Shaping a nanobody against a MarR family regulator

A protein surface made of strands and loops mixes greasy side chains, charges and exposed backbone, and a binder must make up for the water it displaces from the polar groups. Here the surface belongs to a MarR family DNA-binding transcriptional regulator from Propionispira, and the binder is a nanobody. All structures and binding effects described here are computed, not measured.

Target: MIIIKPIGFIIKLINDSIVAQVNLFLKPYEVTLRQLRILGYLHDNKDKLVTQKELEEELQVSHPTVVGILKRLEKKGLIQTFLNPNKKTMKIVTLIEYEAELFKNINQEKEKFENKLLTGFTDDEKAQLEEFLIRLHRNVNS

Starting nanobody: DVQLQESGGGLVQAGGSLRLSCAASGSIFSFNLMGWWRQAPGKEREFVARINRSGSTALADSVKGRFTISIDSAENTLALQMNRLKPEDTAVYYCFAVRGDDYWGQGTQVTVSS

Co-folded model of the target and the binder:
């Protein structure tokens, strides 16, 4: 028997399950979800200079948290930071080592998970679901 | 200690091409990152291009499609191929490399006449 719960709590349960599965998938790569978000952003923006402040803004993460994550990624040899020669208090962040296999495997896993999540849905149901979820997201951020 | 030496600067007519080289006093592959910055008279240094150890490149918007950064493993140099040069590209070009510390060359003058 299923106890009827508020929609917000159902969304929480779904998200908790997604996060747990992502973290389990990431274990062999020794990368946390937070670290992956930064690496992913750097990967998607590899054709420009990315500043530490840009990471803070785009990922909605505090300055101390970003500093800690960058230190750990730099220690692992995955990124390199350097100072802006015009403003030496500003760090520029770039990928040193690109794990093409990691990002390929992540994209494949995302696709598999999306298919599993939507098992049994018709195309019309998927379209309606997407519209409703976008609407909920707007409501909570207004 | 690390020494970076730029070469290939000079005077070139607008629309022309020029190739800058940067030699390092050791294996160029020992650096995590190398690149080029430039400084026009009266302006701050401006990012031009960089290449990381994986071969991934980034270029400033003002030079995309005209400049190419590469590593020449046979000559052990960093290169900047500059095509379709404009007077606005006139500057001192600095080689830049990172291996723990930041290292800078002394610069080479590029002058583009109209």
């Amino acid at each position: 028997m299923i106890i009827i719960k508020p929609i917000g709590f159902i969304i929480k349960l779904i998200n908790d399950s997604i996060v747990a599965q992502v973290n389990l998938f990431l274990k062999p790569y020794e990368v946390t979800l937070r670290q992956l978000r930064i690496l992913g952003y750097l990967h998607d923006n590899k054709d420009k200079l990315v500043t530490q402040k840009e990471l803070e803004e785009e990922l909605q993460v505090s300055h101390p948290t970003v500093v800690g994550i960058l230190k750990r990624l730099e220690k692992k040899g995955l990124i390199q930071t350097f100072l802006n020669p015009n403003k030496k208090t500003m760090k520029i962040v770039t990928l040193i080592e690109y794990e093409a296999e990691l990002f390929k495997n992540i994209n494949q896993e995302k696709e598999k998970f999306e298919n599993k999540l939507l098992t049994g849905f018709t195309d019309d149901e998927k379209a309606q679901l997407e519209e409703f979820l976008i609407r909920l997201h707007r409501n909570v951020n207004s | 200690d690390v020494q970076l030496q730029e070469s290939g600067g000079g005077l070139v007519q607008a629309g022309g091409s020029l190739r800058l080289s940067c030699a390092a006093s050791g294996s160029i592959f020992s650096f995590n990152l190398m690149g080029w910055w430039r400084q026009a008279p009266g302006k701050e240094r401006e990012f031009v291009a960089r290449i990381n150890r994986s071969g991934s490149t980034a270029l400033a918007d003002s030079v995309k499609g005209r400049f190419t950064i590469s590593i020449d493993s046979a000559e052990n140099t960093l290169a900047l191929q500059m095509n379709r040069l404009k007077p606005e590209d006139t500057a001192v070009y600095y080689c830049f490399a990172v291996r723990g510390d930041d290292y800078w060359g002394q610069g080479t003058q590029v002058t583009v006449s109209s």

Numbering is sequential along each chain and follows no antibody scheme. Each step mutates the nanobody and is compared with the reference, the best design so far.

Step 1. The starting design has no reliable docked position, so the contacts of its CDR2 residue Arg50 are unknown. If built, would p.Arg50Pro be expected to outbind it?

Result: Probably not; it falls short. The variant also lacks a settled position, so contacts cannot explain why.

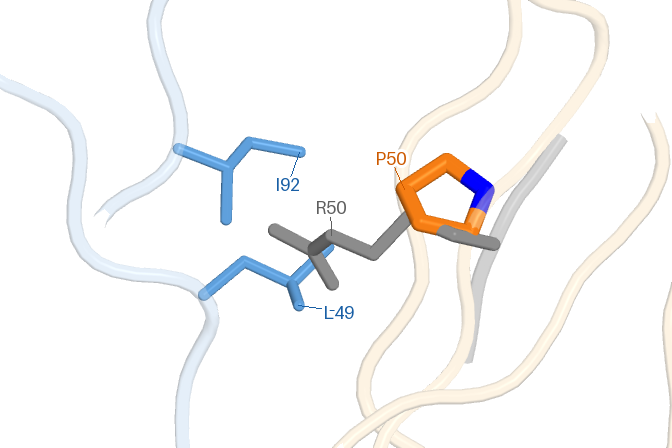
p.Arg50Pro near target Leu49 and Ile92, with the old binder laid onto the new pose (old side chain gray, new orange, target blue). Dashes in these pictures mark polar contacts in a single prediction; the text counts only contacts that most of the models share.

Step 2. Phe96 in CDR3 likewise has no assignable partner. Is predicted binding worse or better with p.Phe96Leu?

Result: Worse. Docking remains uncertain, and so does the cause.

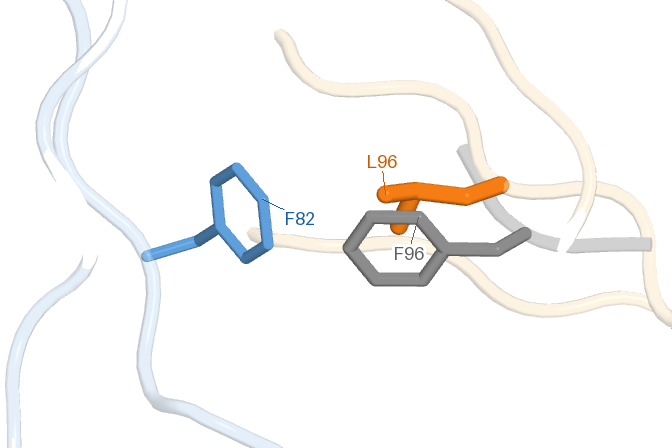
p.Phe96Leu beside target Phe82.

Step 3. Ala58 in CDR2 has no known contacts either. Is the predicted effect of p.Ala58Leu on affinity enhancing, neutral or detrimental?

Result: Strongly enhancing, and this variant becomes the reference. The nanobody now docks, with Leu58 against target Asp47, Lys48 and Leu49. Leucine probably reaches nonpolar surface on this loop that alanine cannot; even charged residues offer carbon chains for packing.

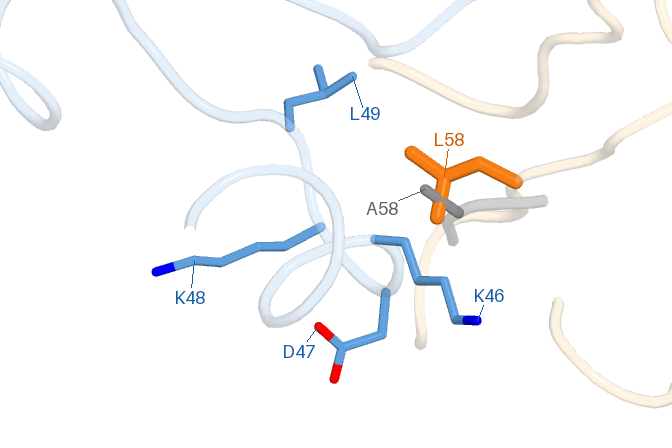
p.Ala58Leu beside target Lys46, Asp47, Lys48 and Leu49.

Step 4. Asp102 in CDR3 rests on target Phe82 and hydrogen-bonds to the backbone of target Leu83. Would p.Asp102Asn be expected to beat the reference?

Result: Probably not; it falls far short. Asn102 keeps the packing but loses the hydrogen bond and the charge, though neither loss is established as the cause.

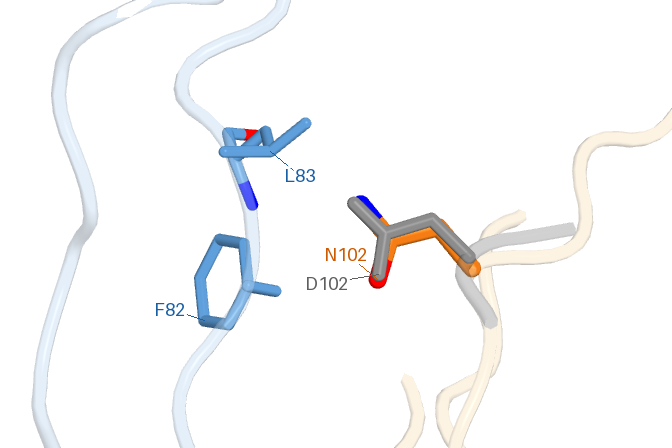
p.Asp102Asn beside target Phe82 and Leu83.

Step 5. Asn32 in CDR1 lies against target Gln80 and hydrogen-bonds to it. Is modelled binding worse or better with p.Asn32Leu?

Result: Much worse, with no dependable docking. Leucine is similar in size but its side chain cannot hydrogen-bond, which suggests that the polar pairing matters.

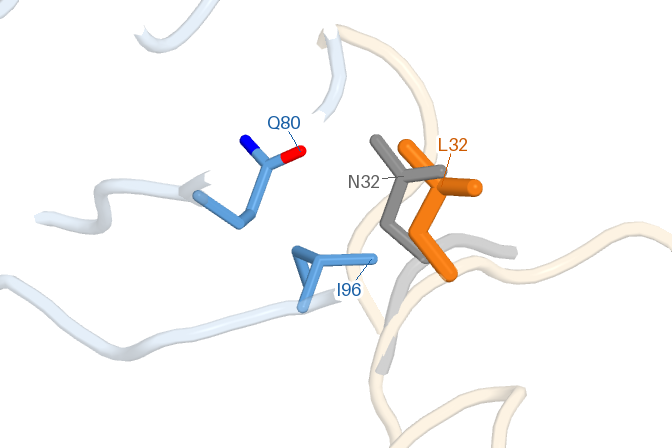
p.Asn32Leu beside target Gln80 and Ile96.

Step 6. In the reference, binder Phe96 leans on target Phe82. Is p.Phe96Pro predicted to be enhancing, neutral or detrimental?

Result: Severely detrimental, and the docking becomes uncertain. Proline removes an aromatic contact and may also distort the backbone.

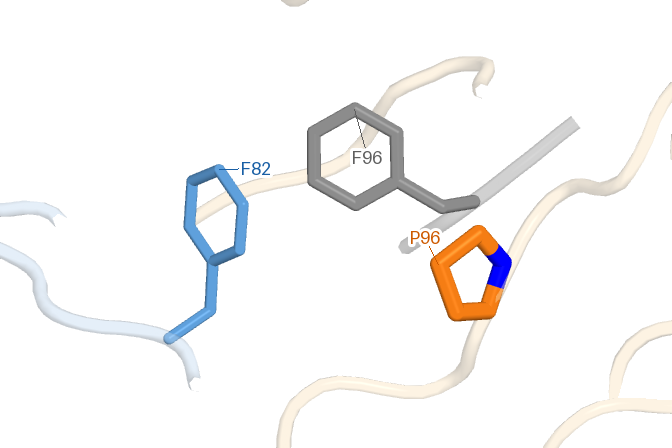
p.Phe96Pro beside target Phe82.

Step 7. Ser54 in CDR2 hydrogen-bonds to the backbone of target Ile96. Would p.Ser54Asn be expected to outbind the reference?

Result: Most likely, yes, and it is carried forward. Asn54 bonds to the same backbone, so the contacts do not explain the gain; the longer amide may offer better geometry.

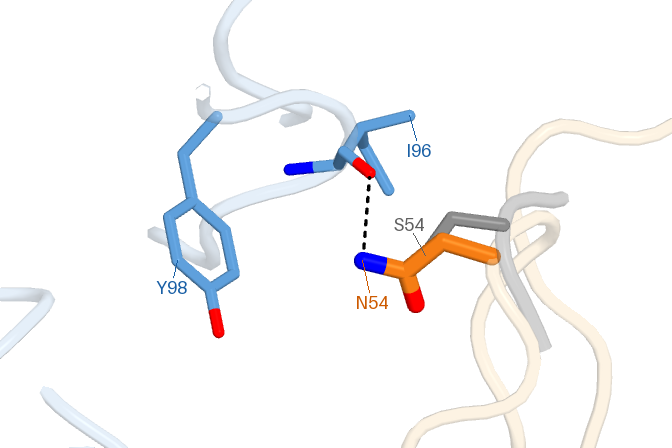
p.Ser54Asn beside target Ile96 and Tyr98.

Step 8. In CDR1, Asn32 bonds to target Gln80 and touches target Ile96, while Leu33 covers target Gln80 and Phe82. Is predicted binding worse or better with p.Asn32Arg plus p.Leu33Gln?

Result: Worse. Arg32 hydrogen-bonds to the target's Gln80 and Glu74 backbone, and Gln33 to target Thr94. The extra bonds may not repay the packing both positions give up, but neither mutation can be blamed alone.

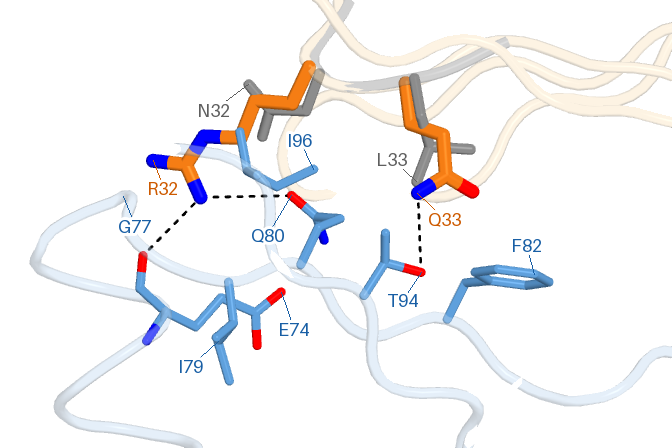
p.Asn32Arg and p.Leu33Gln among target Glu74, Gln80, Phe82, Thr94 and Ile96.

Step 9. Binder Asp102 still meets target Phe82 and the Leu83 backbone. Is the computed effect of p.Asp102Phe enhancing, neutral or detrimental?

Result: Heavily detrimental. No trustworthy complex emerges, perhaps because the ring is too bulky so near the target's backbone.

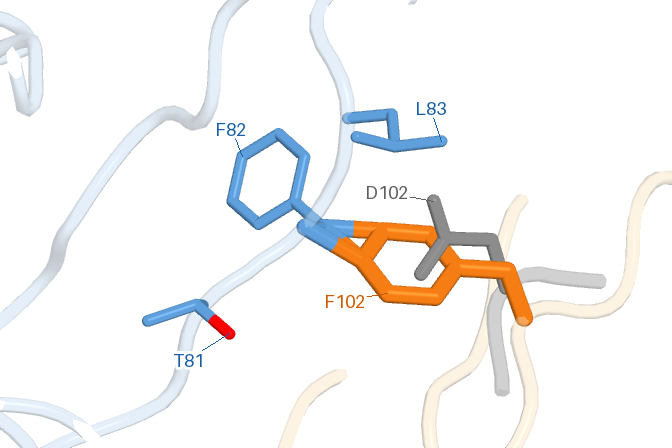
p.Asp102Phe beside target Thr81, Phe82 and Leu83.

Step 10. Arg53 in CDR2 grazes target Ile96, and binder Phe96 rests on target Phe82. Would p.Arg53Tyr with p.Phe96Tyr be expected to beat the reference?

Result: Probably not; the pair falls short. Tyr53 lies against target Ile96 and hydrogen-bonds to target Glu97, while Tyr96 stays on target Phe82. Binder Leu33 trades target Phe82 for Thr94, but with contacts mostly gained, the decline has no clear explanation.

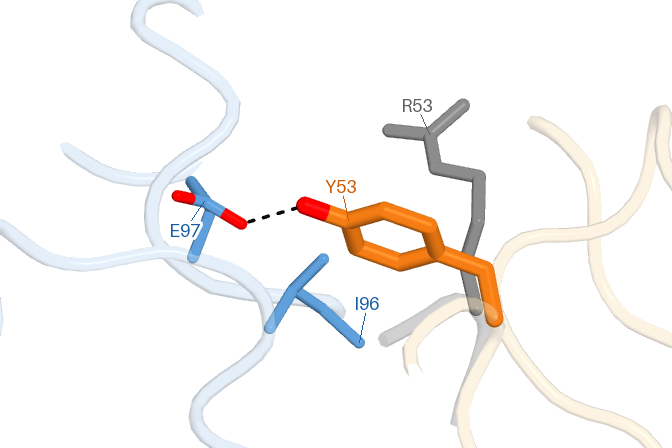
p.Arg53Tyr beside target Ile96 and Glu97.

Step 11. Asn52 in CDR2 hydrogen-bonds to the backbone of target Leu95 and touches target Ile96. Is predicted binding worse or better with p.Asn52Met?

Result: Worse. Met52 contacts target Thr94 and Ile96, but the backbone bond disappears, as does that of binder Asn54. Nonpolar packing seems a poor substitute beside these polar groups.

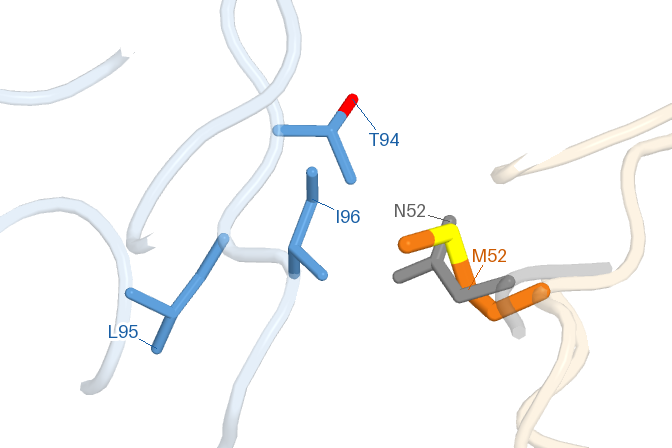
p.Asn52Met beside target Thr94, Leu95 and Ile96.

Step 12. Binder Leu33 spans target Gln80 and Phe82. Is p.Leu33Gly predicted to be enhancing, neutral or detrimental?

Result: Sharply detrimental. The Gly33 backbone and binder Asn52 now bond to target Gln80, while binder Asn32 loses its bond there and Val98 its packing. Removing the side chain probably leaves a gap and loosens CDR1.

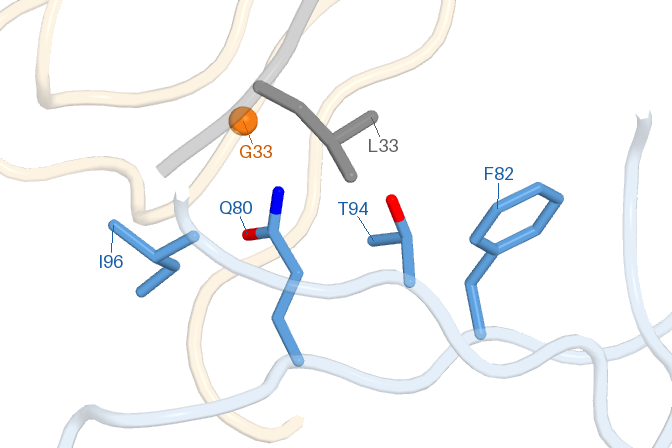
p.Leu33Gly among target Gln80, Phe82, Thr94 and Ile96.

Step 13. Binder Arg50 only brushes target Lys46 and Thr94, while Asp102 engages target Phe82 and Leu83. Would p.Arg50Gly with p.Asp102Glu be expected to outbind the reference?

Result: Probably not; it trails badly and has no settled position. Glycine's flexibility or glutamate's extra length could be responsible, and this step cannot separate them.

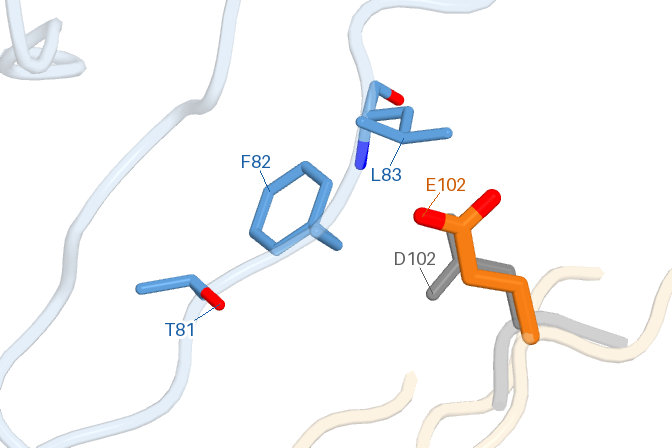
p.Asp102Glu near target Thr81, Phe82 and Leu83, with the variant laid onto the earlier design's pose.

Step 14. Binder Asn54 bonds to the backbone of target Ile96, and Leu58 sits against target Asp47, Lys48 and Leu49. Is modelled binding worse or better with p.Asn54Ser plus p.Leu58Gly?

Result: Much worse, and reliable docking is lost. Ser54 allowed docking earlier when Leu58 was present, which points to the missing leucine as the main cause.

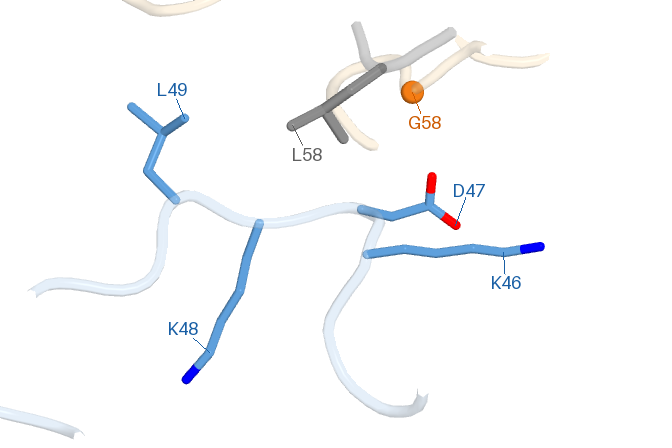
p.Leu58Gly beside target Lys46, Asp47, Lys48 and Leu49.

Step 15. Val98 in CDR3 touches target Gln80 and Phe82. Is the predicted effect of p.Val98Ala enhancing, neutral or detrimental?

Result: About neutral, so the reference keeps valine. Ala98 reaches only target Gln80, but binder Trp37 now meets target Phe82, and binder Leu33 and Arg50 meet target Thr94, which may compensate.

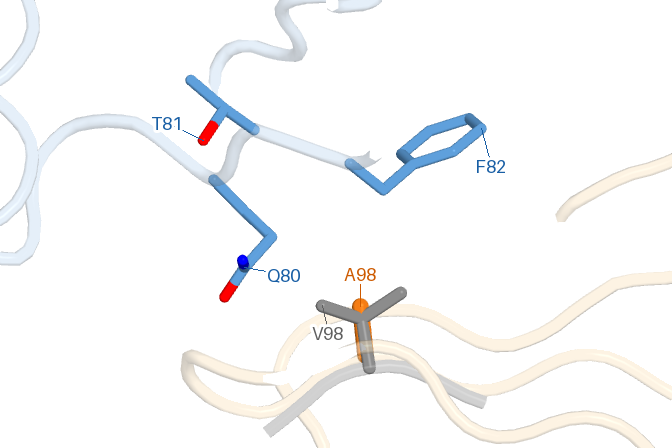
p.Val98Ala beside target Gln80, Thr81 and Phe82.

Step 16. Binder Asp102 retains its contact with target Phe82 and its bond to target Leu83. Would p.Asp102Ser be expected to beat the reference?

Result: Probably not; they are about even, and aspartate stays. Ser102 scarcely reaches either target residue, so neither the bond nor the charge appears essential. The contacts do not explain why serine is tolerated and asparagine is not.

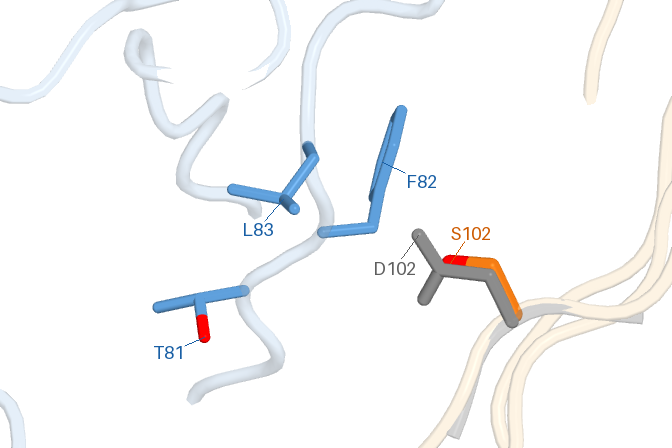
p.Asp102Ser beside target Thr81, Phe82 and Leu83.

Step 17. Binder Leu33 covers target Gln80 and Phe82, while Thr57 in CDR2 makes no lasting contact. Is predicted binding worse or better with p.Leu33Val plus p.Thr57Ile?

Result: Better, and both mutations are carried forward. Val33 keeps both partners, and Ile57 finds no steady one. Binder Asn52 gains a hydrogen bond to target Thr94, while Asn54 shifts its bond from the backbone of target Ile96 to that of Leu95 and settles against Ile96. CDR2 may be seated more snugly, though neither mutation can claim the credit alone.

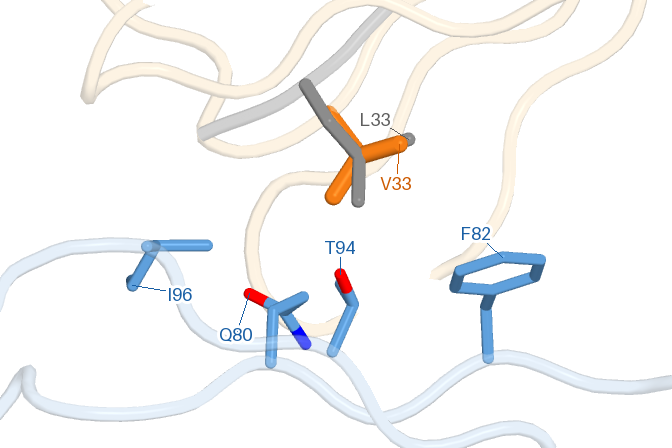
p.Leu33Val among target Gln80, Phe82, Thr94 and Ile96.

Step 18. Binder Asn32 hydrogen-bonds to target Gln80 and lies against it and target Ile96. Is the computed effect of p.Asn32Glu enhancing, neutral or detrimental?

Result: Strongly detrimental. Glu32 touches target Gln80 without bonding. Despite new bonds elsewhere, binder Val33 loses target Phe82, and Arg53 loses a salt bridge to target Glu97. The longer, charged side chain probably unsettles its neighbours.

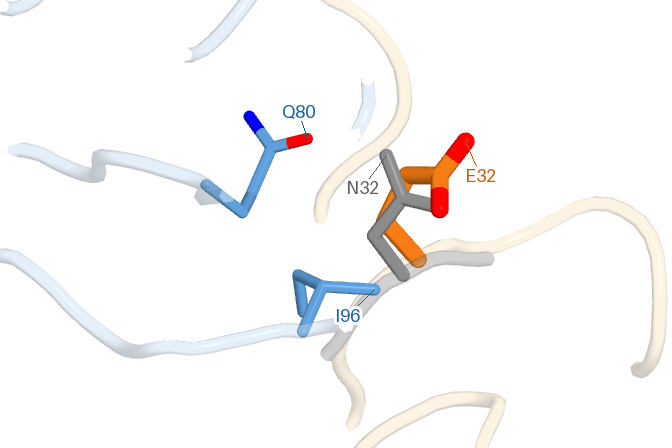
p.Asn32Glu beside target Gln80 and Ile96.

The best design is the reference from step 17, carrying p.Leu33Val, p.Ser54Asn, p.Thr57Ile and p.Ala58Leu. It is predicted to bind far better than the start, with moderate confidence in the modelled interface.

Final nanobody: DVQLQESGGGLVQAGGSLRLSCAASGSIFSFNVMGWWRQAPGKEREFVARINRNGSILLADSVKGRFTISIDSAENTLALQMNRLKPEDTAVYYCFAVRGDDYWGQGTQVTVSS

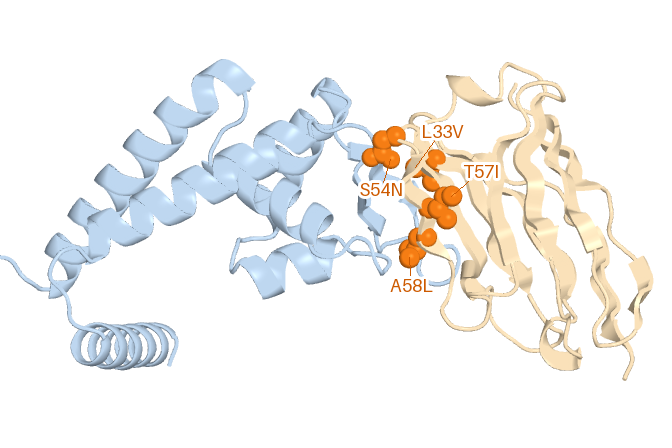
The final complex, with the target pale blue, the binder pale orange and side chains that differ from the start as orange spheres.

The predictions favor a binder with nonpolar anchors in two places. Leu58 meets the target's Asp47 to Leu49 loop, while Val33 and Phe96 gather on target Phe82. They also favor short, neutral amides: Asn32 for target Gln80, and Asn52 and Asn54 for the target's Thr94 to Ile96 stretch. Binder Arg53 pairs with target Glu97, and untested framework residues, including Trp37, Arg45 and Trp104, surround target Pro85.

Binder position 98 tolerates alanine, and 102 accepts aspartate or serine. The predictions disfavor glycine at 33 or 58, leucine or glutamate at 32, methionine at 52, proline or leucine at 96, proline at 50, and asparagine or phenylalanine at 102. Overall, they favor preserving this fit over adding contacts at its expense.